User: Which surface of the target does this nanobody cover? The target is an ABM domain-containing protein from Lactobacillales.

Target sequence: MKVINASFFIKGDQRDNFLSDTKELISETRKEDGCLAYNLYESLEERNTFIMVEIWKDQFAIDTHNQNPLLQNFVSKIADYSLKAPDLKISELGE

Starting nanobody: EVQLVESGGGLVQPGGSLRLSCAASGFDLLFSLMSWVRQAPGKGLEWIGRIDVYGFIYYNPSLKSLVTISRDNSKNTLYLQMNSLRAEDTATYYCAKGNPGDIGPPNRLDPYDYWGQGTTVTVSS

Predicted complex (target, then binder):
């Protein structure tokens, strides 16, 4: 299994747009084959800093998700939302 | 205005190393999909590798042991380090910019709208 931690650093005036766009993305992503978890959290200490915590069955599921038009459209807007570049960490879940 | 300028090419002996640079202007390289691509004389385009907006790097499996892609955020510059060069690595090397949302299969070239003029690497004795 793979864990993805995607961190987003959002402009204050883009917060509502970001959250609105992620709402549909989250709902549809949870329906994808191989999506085991897809949850958005906000930092308690740094407002407008978010992390998407994702668990995927395998790399094939991630590669399929990367072709999802909702994800691609969201990522196409990333510069509009962001104070700084997003960060993505991919890990393997051990036994 | 989007511009990509490759540099660092030249003549090198077999077994040598080169680092190519791609200086980007008119956009922020950190928020873009970027690739290195090469074209040997008389051949088609060969994808080398891609770096996405998350900084995740994908390589052509055939070239993975020979190349390293990196970027320098402060200089808005993408790099291609090449080692153990062979005559078959003689080519014009291009960097290309695409839309950050084009995060599908990494070996496709159709996402890239802007290309540099290329820098030529010649591997010869």
């Amino acid at each position: 299994m793979k864990v993805i931690n995607a961190s987003f650093f959002i402009k204050g005036d883009q917060r509502d747009n970001f959250l609105s766009d992620t709402k549909e993305l989250i709902s549809e992503t949870r329906k994808e084959d191989g999506c085991l978890a897809y949850n958005l959290y906000e930092s308690l200490e740094e407002r407008n800093t978010f992390i998407m915590v994702e668990i995927w069955k395998d790399q094939f599921a991630i590669d399929t998700h990367n072709q999802n038009p909702l994800l691609q459209n969201f990522v196409s807007k990333i510069a509009d939302y962001s104070l700084k570049a997003p960060d993505l960490k991919i890990s393997e879940l051990g036994e | 205005e989007v511009q990509l300028v490759e540099s660092g090419g030249g003549l090198v002996q077999p077994g040598g190393s080169l680092r190519l640079s791609c200086a980007a202007s008119g956009f922020d390289l950190l928020f873009s999909l970027m690739s290195w691509v090469r074209q040997a004389p008389g051949k088609g385009l060969e994808w080398i590798g891609r770096i996405d907006v998350y900084g995740f790097i994908y390589y052509n499996p055939s070239l993975k042991s020979l190349v390293t892609i990196s970027r320098d955020n402060s200089k808005n510059t993408l790099y291609l380090q090449m080692n153990s060069l062979r005559a078959e690595d003689t080519a014009t090397y291009y960097c290309a910019k695409g839309n950050p949302g084009d995060i599908g299969p990494p070996n496709r070239l159709d996402p890239y709208d802007y290309w540099g003029q290329g820098t030529t690497v010649t591997v010869s004795s």

Advisor: It covers a helical stretch, the loop after it and the adjoining strand. The binder's CDR3 lies against the helical part, CDR1 meets the loop, and CDR2 reaches from the loop onto the strand. Numbering is sequential along each chain and follows no antibody scheme. All structures and outcomes here are computed rather than measured, so real binding may differ.

User: Call the best design so far the template. The first trial puts Y54F and Y112F into the starting binder. In which direction do they push predicted binding?

Advisor: Y54 in CDR2 rests on target P86 and L88, while Y112 in CDR3 has no consistent contact. Predicted binding goes downward, and the variant has no reliable placement on the target. Each mutation removes a hydroxyl, but their effects cannot be separated here.

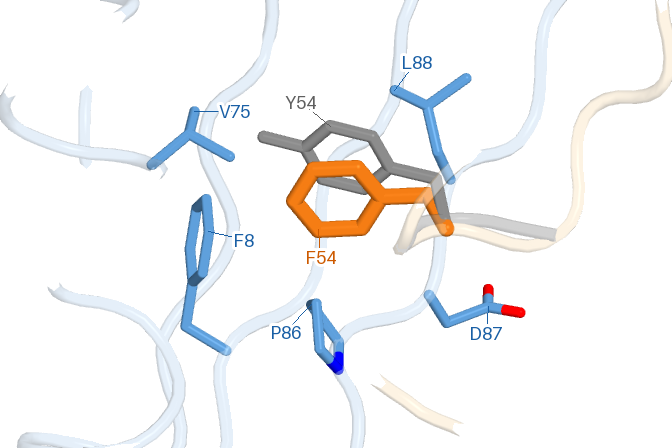
Y54F is overlaid on the template's pose, with the old side chain gray, the new one orange, and target F8, V75, P86 and L88 blue. The close-ups each come from a single predicted structure, whose polar contacts are dashed; the description keeps to bonds found in a majority of the models.

User: Does G101L tighten or loosen the modelled complex?

Advisor: G101 in CDR3 just brushes target Q72, V75 and S76. Leucine loosens the modelled complex greatly, leaving its contacts uncertain. Glycine has only a hydrogen for a side chain, so there may be no room for leucine this close to the helix.

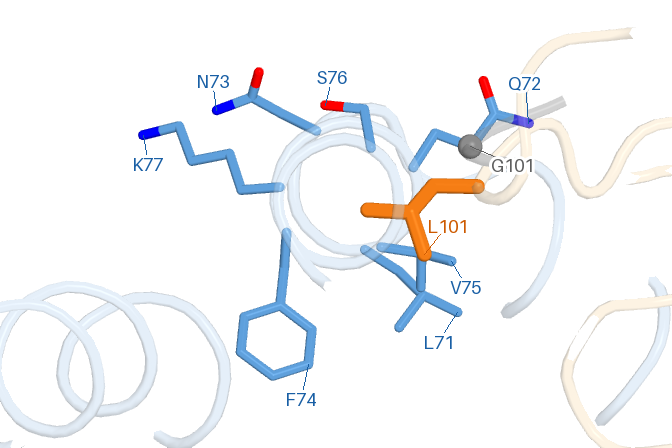
G101L is overlaid on the template's pose beside target Q72, V75 and S76.

User: Is F31Y predicted to strengthen or weaken binding?

Advisor: F31 in CDR1 nestles against target A79, S82, K84 and A85. Tyrosine is predicted to weaken binding sharply, and no dependable pose emerges. The only addition is a hydroxyl at the ring's tip, which might crowd the target loop or be buried without a hydrogen-bond partner.

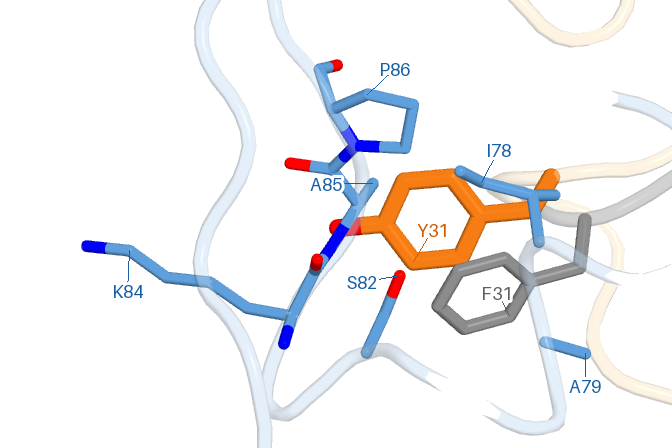
F31Y appears on the template's pose among target A79, S82, K84 and A85.

User: Pick the word for predicted binding with G101S: stronger or weaker?

Advisor: This replaces the same glycine that grazes target Q72, V75 and S76. Weaker is the prediction, though the drop is smaller than with leucine. The new contacts are unclear, but even a small side chain seems to cost something, through crowding or by restricting the backbone.

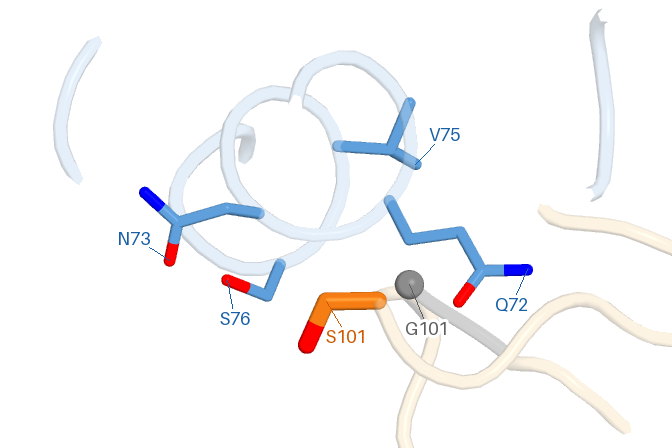
G101S is laid onto the template's pose near target Q72, N73, V75 and S76.

User: Quick check on G104H: predicted gain, loss, or wash?

Advisor: G104 in CDR3 lightly touches target N66 and Q72. A large predicted loss, with no settled position for the binder. Glycine allows backbone turns that other residues resist, so histidine may distort the loop, or its ring may simply not fit.

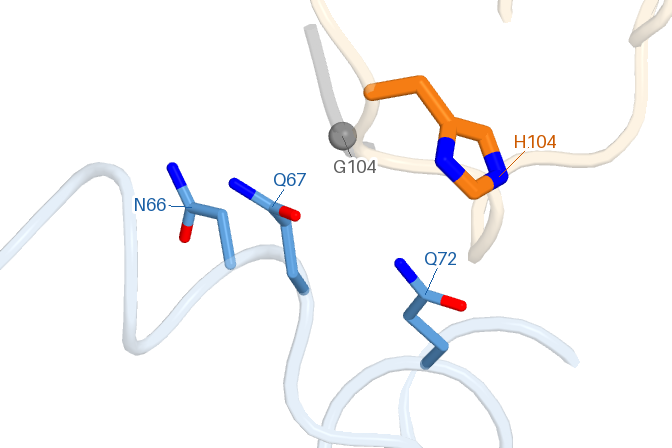
G104H is shown on the template's pose with target N66, Q67 and Q72.

User: Are G101D and I103H together expected to make the binder stickier?

Advisor: G101 skims the target helix, and I103, also in CDR3, leans on target N66, L71 and V75. No, the binder is expected to be far less sticky, and its placement is unreliable. A charge close to the helix and a polar ring on a hydrophobic patch could both hurt, but this trial isolates neither.

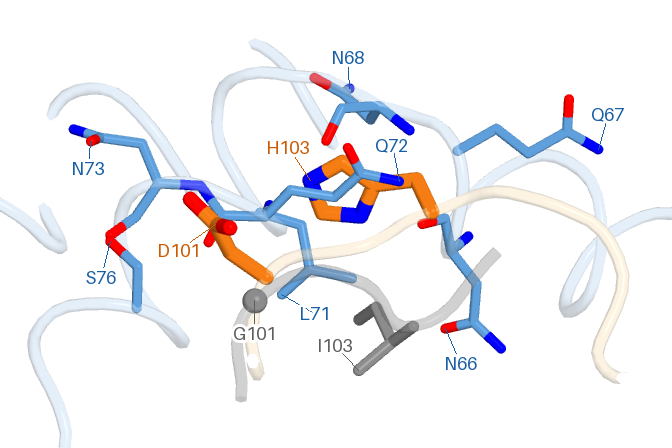
I103H and G101D are overlaid on the template's pose near target N66, L71, Q72 and S76.

User: In which direction does P100L push computed binding?

Advisor: P100 in CDR3 sits against target S76. Computed binding goes steeply downward, without a clear bound arrangement. Proline's ring restrains the backbone, so leucine may relax a useful loop shape while adding bulk.

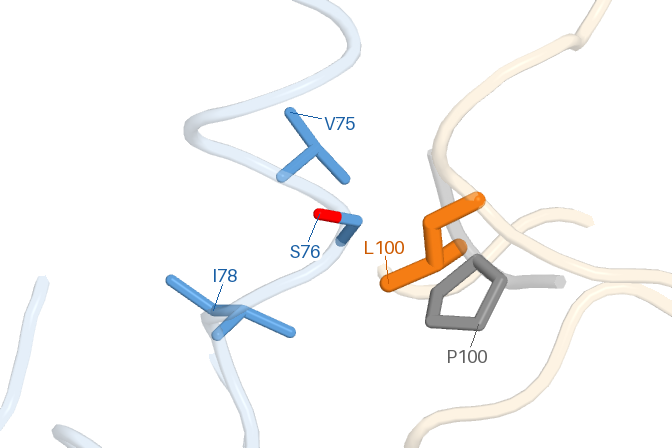
P100L appears on the template's pose beside target V75, S76 and I78.

User: Do G101Q and G104Q tighten or loosen the modelled complex?

Advisor: Both glycines make only light contact, G101 with target Q72, V75 and S76, and G104 with target N66 and Q72. The pair loosens the modelled complex greatly, and the new contacts cannot be assigned. Two long polar side chains may crowd the helix or reshape CDR3, though the part each plays is unknown.

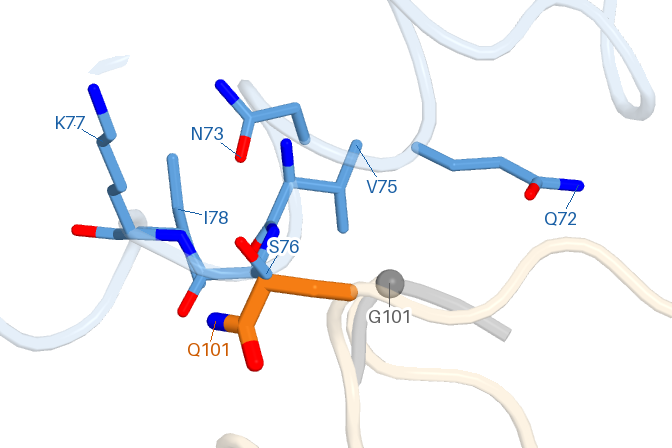
G101Q is overlaid on the template's pose near target Q72, N73, V75 and S76.

User: Are F56Y and Y58I predicted to strengthen or weaken binding?

Advisor: Both are in CDR2, where F56 touches target I90 and Y58 has no lasting contact. They are predicted to strengthen binding, and both enter the template. Y56 reaches target L88 as well as I90, while I58 still lacks a steady partner. Contact with target L88 could explain the gain, but so could an indirect effect of I58.

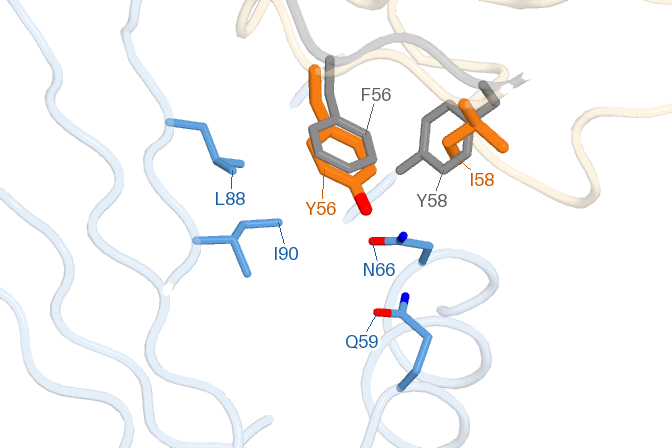
F56Y and Y58I are shown with target Q59, N66, L88 and I90.

User: On that template, is predicted binding stronger or weaker with G101I?

Advisor: G101 still makes only glancing contact with target Q72, V75 and S76. Predicted binding is far weaker, and the binder cannot be placed with confidence. Isoleucine branches right next to the backbone, probably an awkward shape for so close an approach.

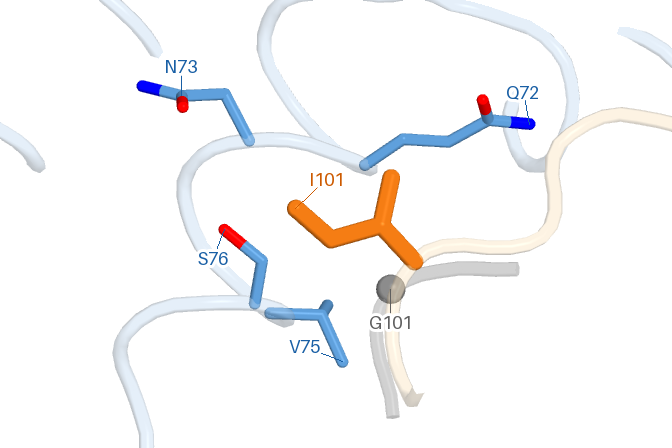
G101I is laid onto the template's pose beside target Q72, N73, V75 and S76.

User: Quick check on I103N: predicted gain, loss, or wash?

Advisor: The binder's I103 lies against target N66, L71 and V75. A large loss in the prediction, with no trustworthy contacts to inspect. Asparagine is similar in size but polar, which suggests that the target's leucine and valine favor a hydrophobic partner.

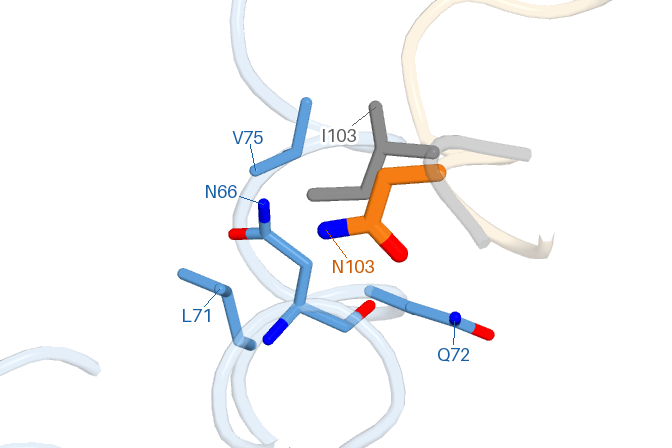
I103N is overlaid on the template's pose near target N66, L71, Q72 and V75.

User: Is Y56V expected to make the binder stickier?

Advisor: Y56 in CDR2 spans target L88 and I90. Yes, the binder is predicted to be stickier, and V56 joins the template. Valine touches only target L88, and elsewhere the binder's I103 loses contact with target V75. The contacts do not explain this gain, though an aromatic ring seems unnecessary at position 56.

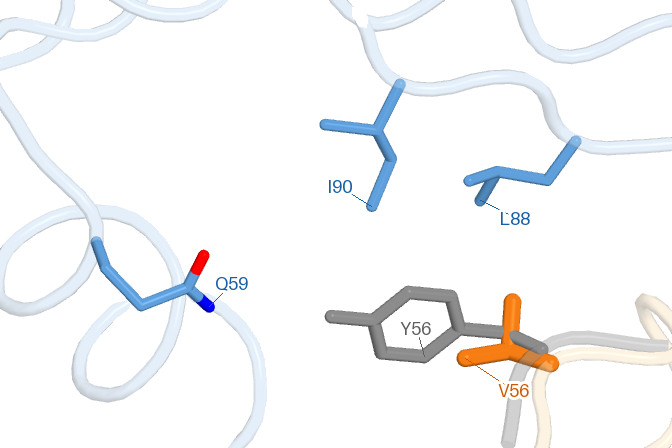
Y56V is shown beside target Q59, L88 and I90.

User: In which direction does V53I push predicted binding?

Advisor: In the current template, V53 of CDR2 meets target I78. The prediction moves downward, so valine stays. I53 keeps that contact and adds target V75 and P86, so touching more residues is no guarantee of a better fit. Perhaps the extra carbon disturbs neighboring packing.

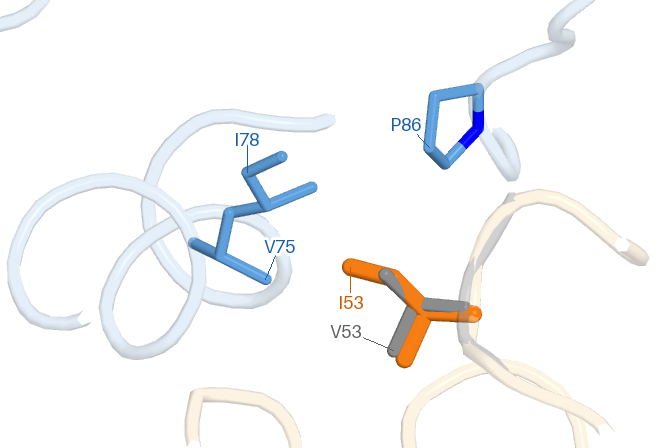
V53I is shown with target V75, I78 and P86.

User: Do P100Q and I103N tighten or loosen the modelled complex?

Advisor: P100 rests on target S76, and I103 now on target N66 and L71. The pair loosens the modelled complex severely and leaves its geometry in doubt. I103N alone does great harm on an earlier template, so the share due to P100Q is unknown.

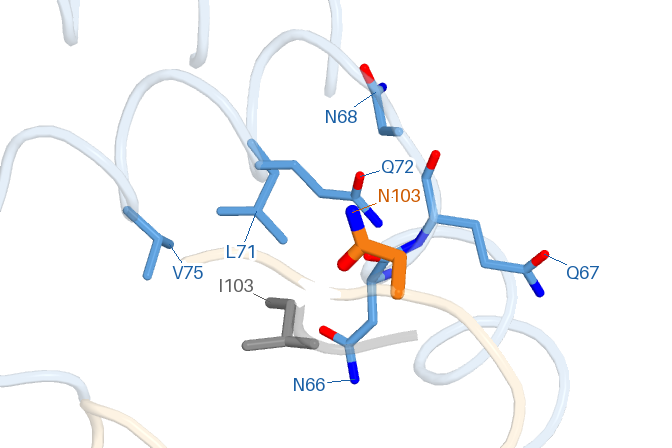
I103N appears on the template's pose among target N66, Q67, L71 and V75.

User: Is G101I with I103S predicted to strengthen or weaken binding?

Advisor: G101 grazes target Q72, V75 and S76, while I103 contacts target N66 and L71. The pair is predicted to weaken binding greatly, with no convincing pose. Moving the isoleucine along CDR3 plausibly puts bulk where space is short and removes it where it is useful.

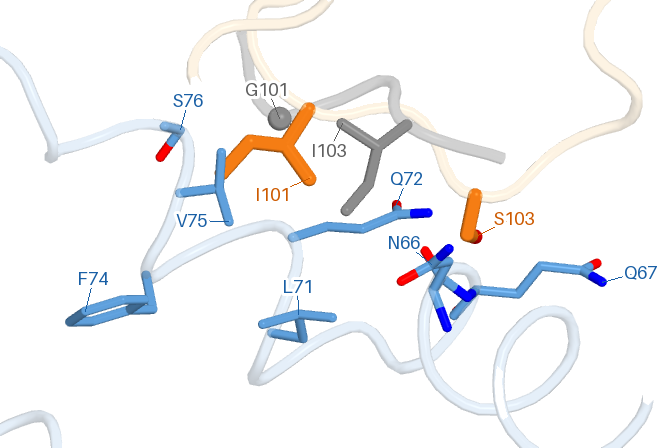
I103S and G101I are laid onto the template's pose near target N66, L71, Q72, V75 and S76.

User: Which word fits predicted binding with P100S: stronger or weaker?

Advisor: This changes only the proline against target S76. Far weaker is the prediction, and the binder's position is unresolved. Since small, polar serine and larger, hydrophobic leucine both fare very poorly, losing proline's shape and rigidity is a likelier cause than crowding alone.

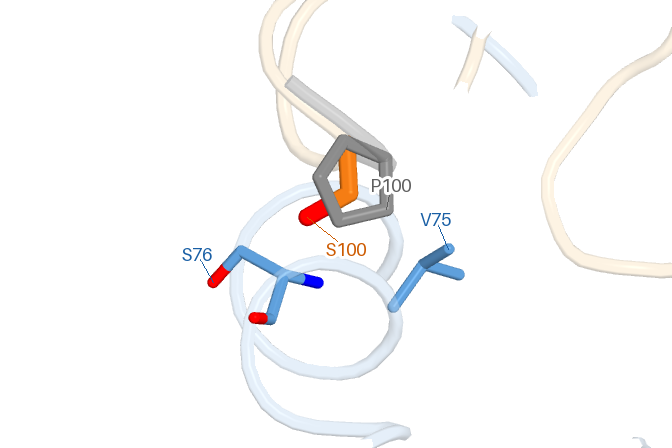
P100S is overlaid on the template's pose beside target V75 and S76.

User: Quick check on G101Y: computed gain, loss, or wash?

Advisor: The glycine again lies just within reach of target Q72, V75 and S76. A heavy computed loss, with no reliable view of where the ring goes. Aromatic, aliphatic and small polar replacements all fall short, consistent with a need for glycine's size or backbone freedom.

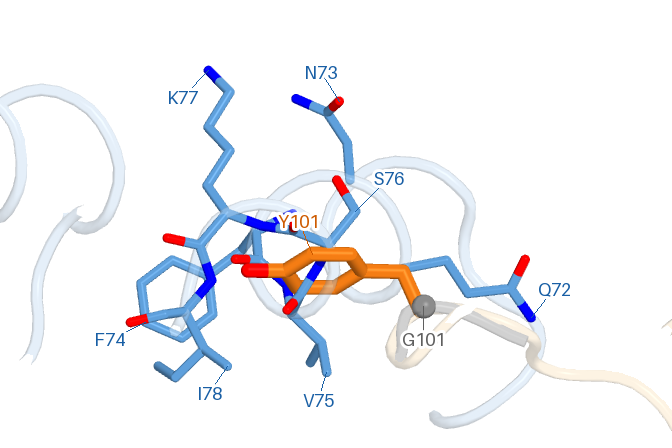
G101Y is laid onto the template's pose near target Q72, V75 and S76.

User: Is Y54F on its own expected to make the binder stickier?

Advisor: Y54 now contacts target F8 along with P86 and L88. Yes, the binder is predicted to be stickier, and F54 enters the template. The ring keeps those partners and adds target V75. All are nonpolar, so shedding the hydroxyl probably suits this patch. The loss in the first trial may therefore reflect Y112F, or the different CDR2 neighbors in that design.

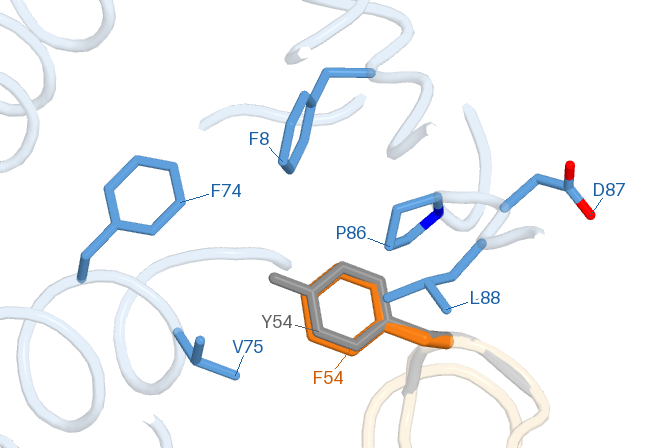
Y54F is shown among target F8, V75, P86 and L88.

User: In which direction do L30I and F31L push predicted binding?

Advisor: In CDR1, L30 touches target A85, and F31 now spreads across target I78, A79, S82, K84 and A85. Predicted binding goes downward, so the template is unchanged. I30 still meets target A85, but L31 retains only target A79 and A85. Losing the broad ring could contribute, although the two mutations are not tested separately.

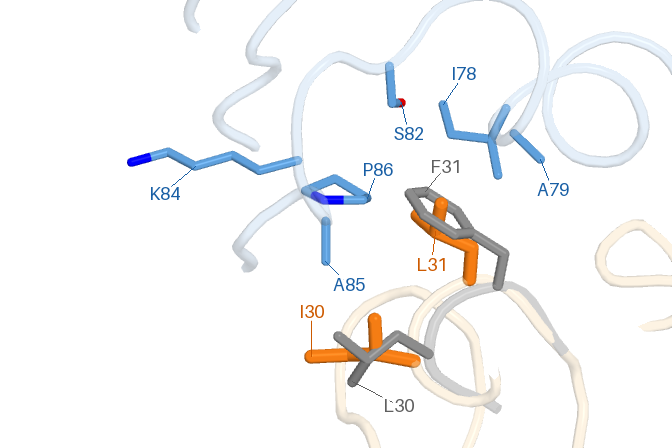
F31L and L30I are shown with target I78, A79, S82, K84 and A85.

User: Which design ranks highest overall?

Advisor: The one carrying Y54F, F56V and Y58I relative to the start, all in CDR2. It is predicted to bind far better than the starting nanobody, and its interface is modelled with confidence.

Its sequence: EVQLVESGGGLVQPGGSLRLSCAASGFDLLFSLMSWVRQAPGKGLEWIGRIDVFGVIIYNPSLKSLVTISRDNSKNTLYLQMNSLRAEDTATYYCAKGNPGDIGPPNRLDPYDYWGQGTTVTVSS

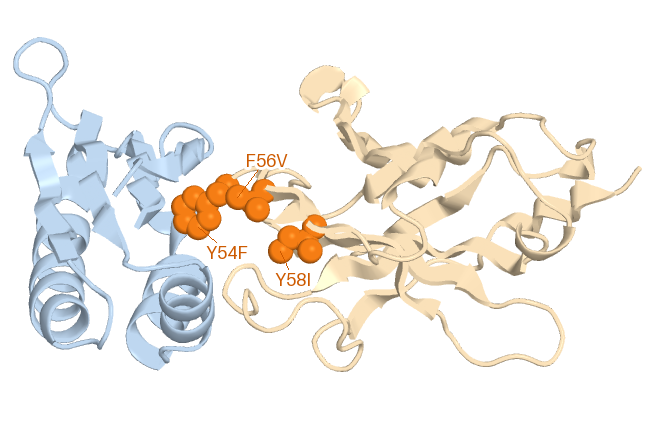
The whole complex shows the target in pale blue and the binder in pale orange, with the side chains from Y54F, F56V and Y58I as orange spheres.

User: What does this target want from a binder?

Advisor: The predictions favor closely fitted hydrophobic side chains. In CDR1, that means phenylalanine at 31, where the target's helix runs into its loop, with L30 beside target A85. In CDR2, they favor valine over isoleucine at 53, against target I78, and phenylalanine at 54, on target F8, V75, P86 and L88. Valine outranks tyrosine at 56, although neither V56 nor I58 is among the best design's main contacts.

In CDR3, they favor proline at 100 against target S76, hydrophobic I103 on target N66 and L71, and glycines at 101 and 104. The binder's P105 also meets target Q67, but no trial varies it. The changes to avoid, by these predictions, are adding a hydroxyl at 31, making 103 polar, and replacing P100 or either glycine.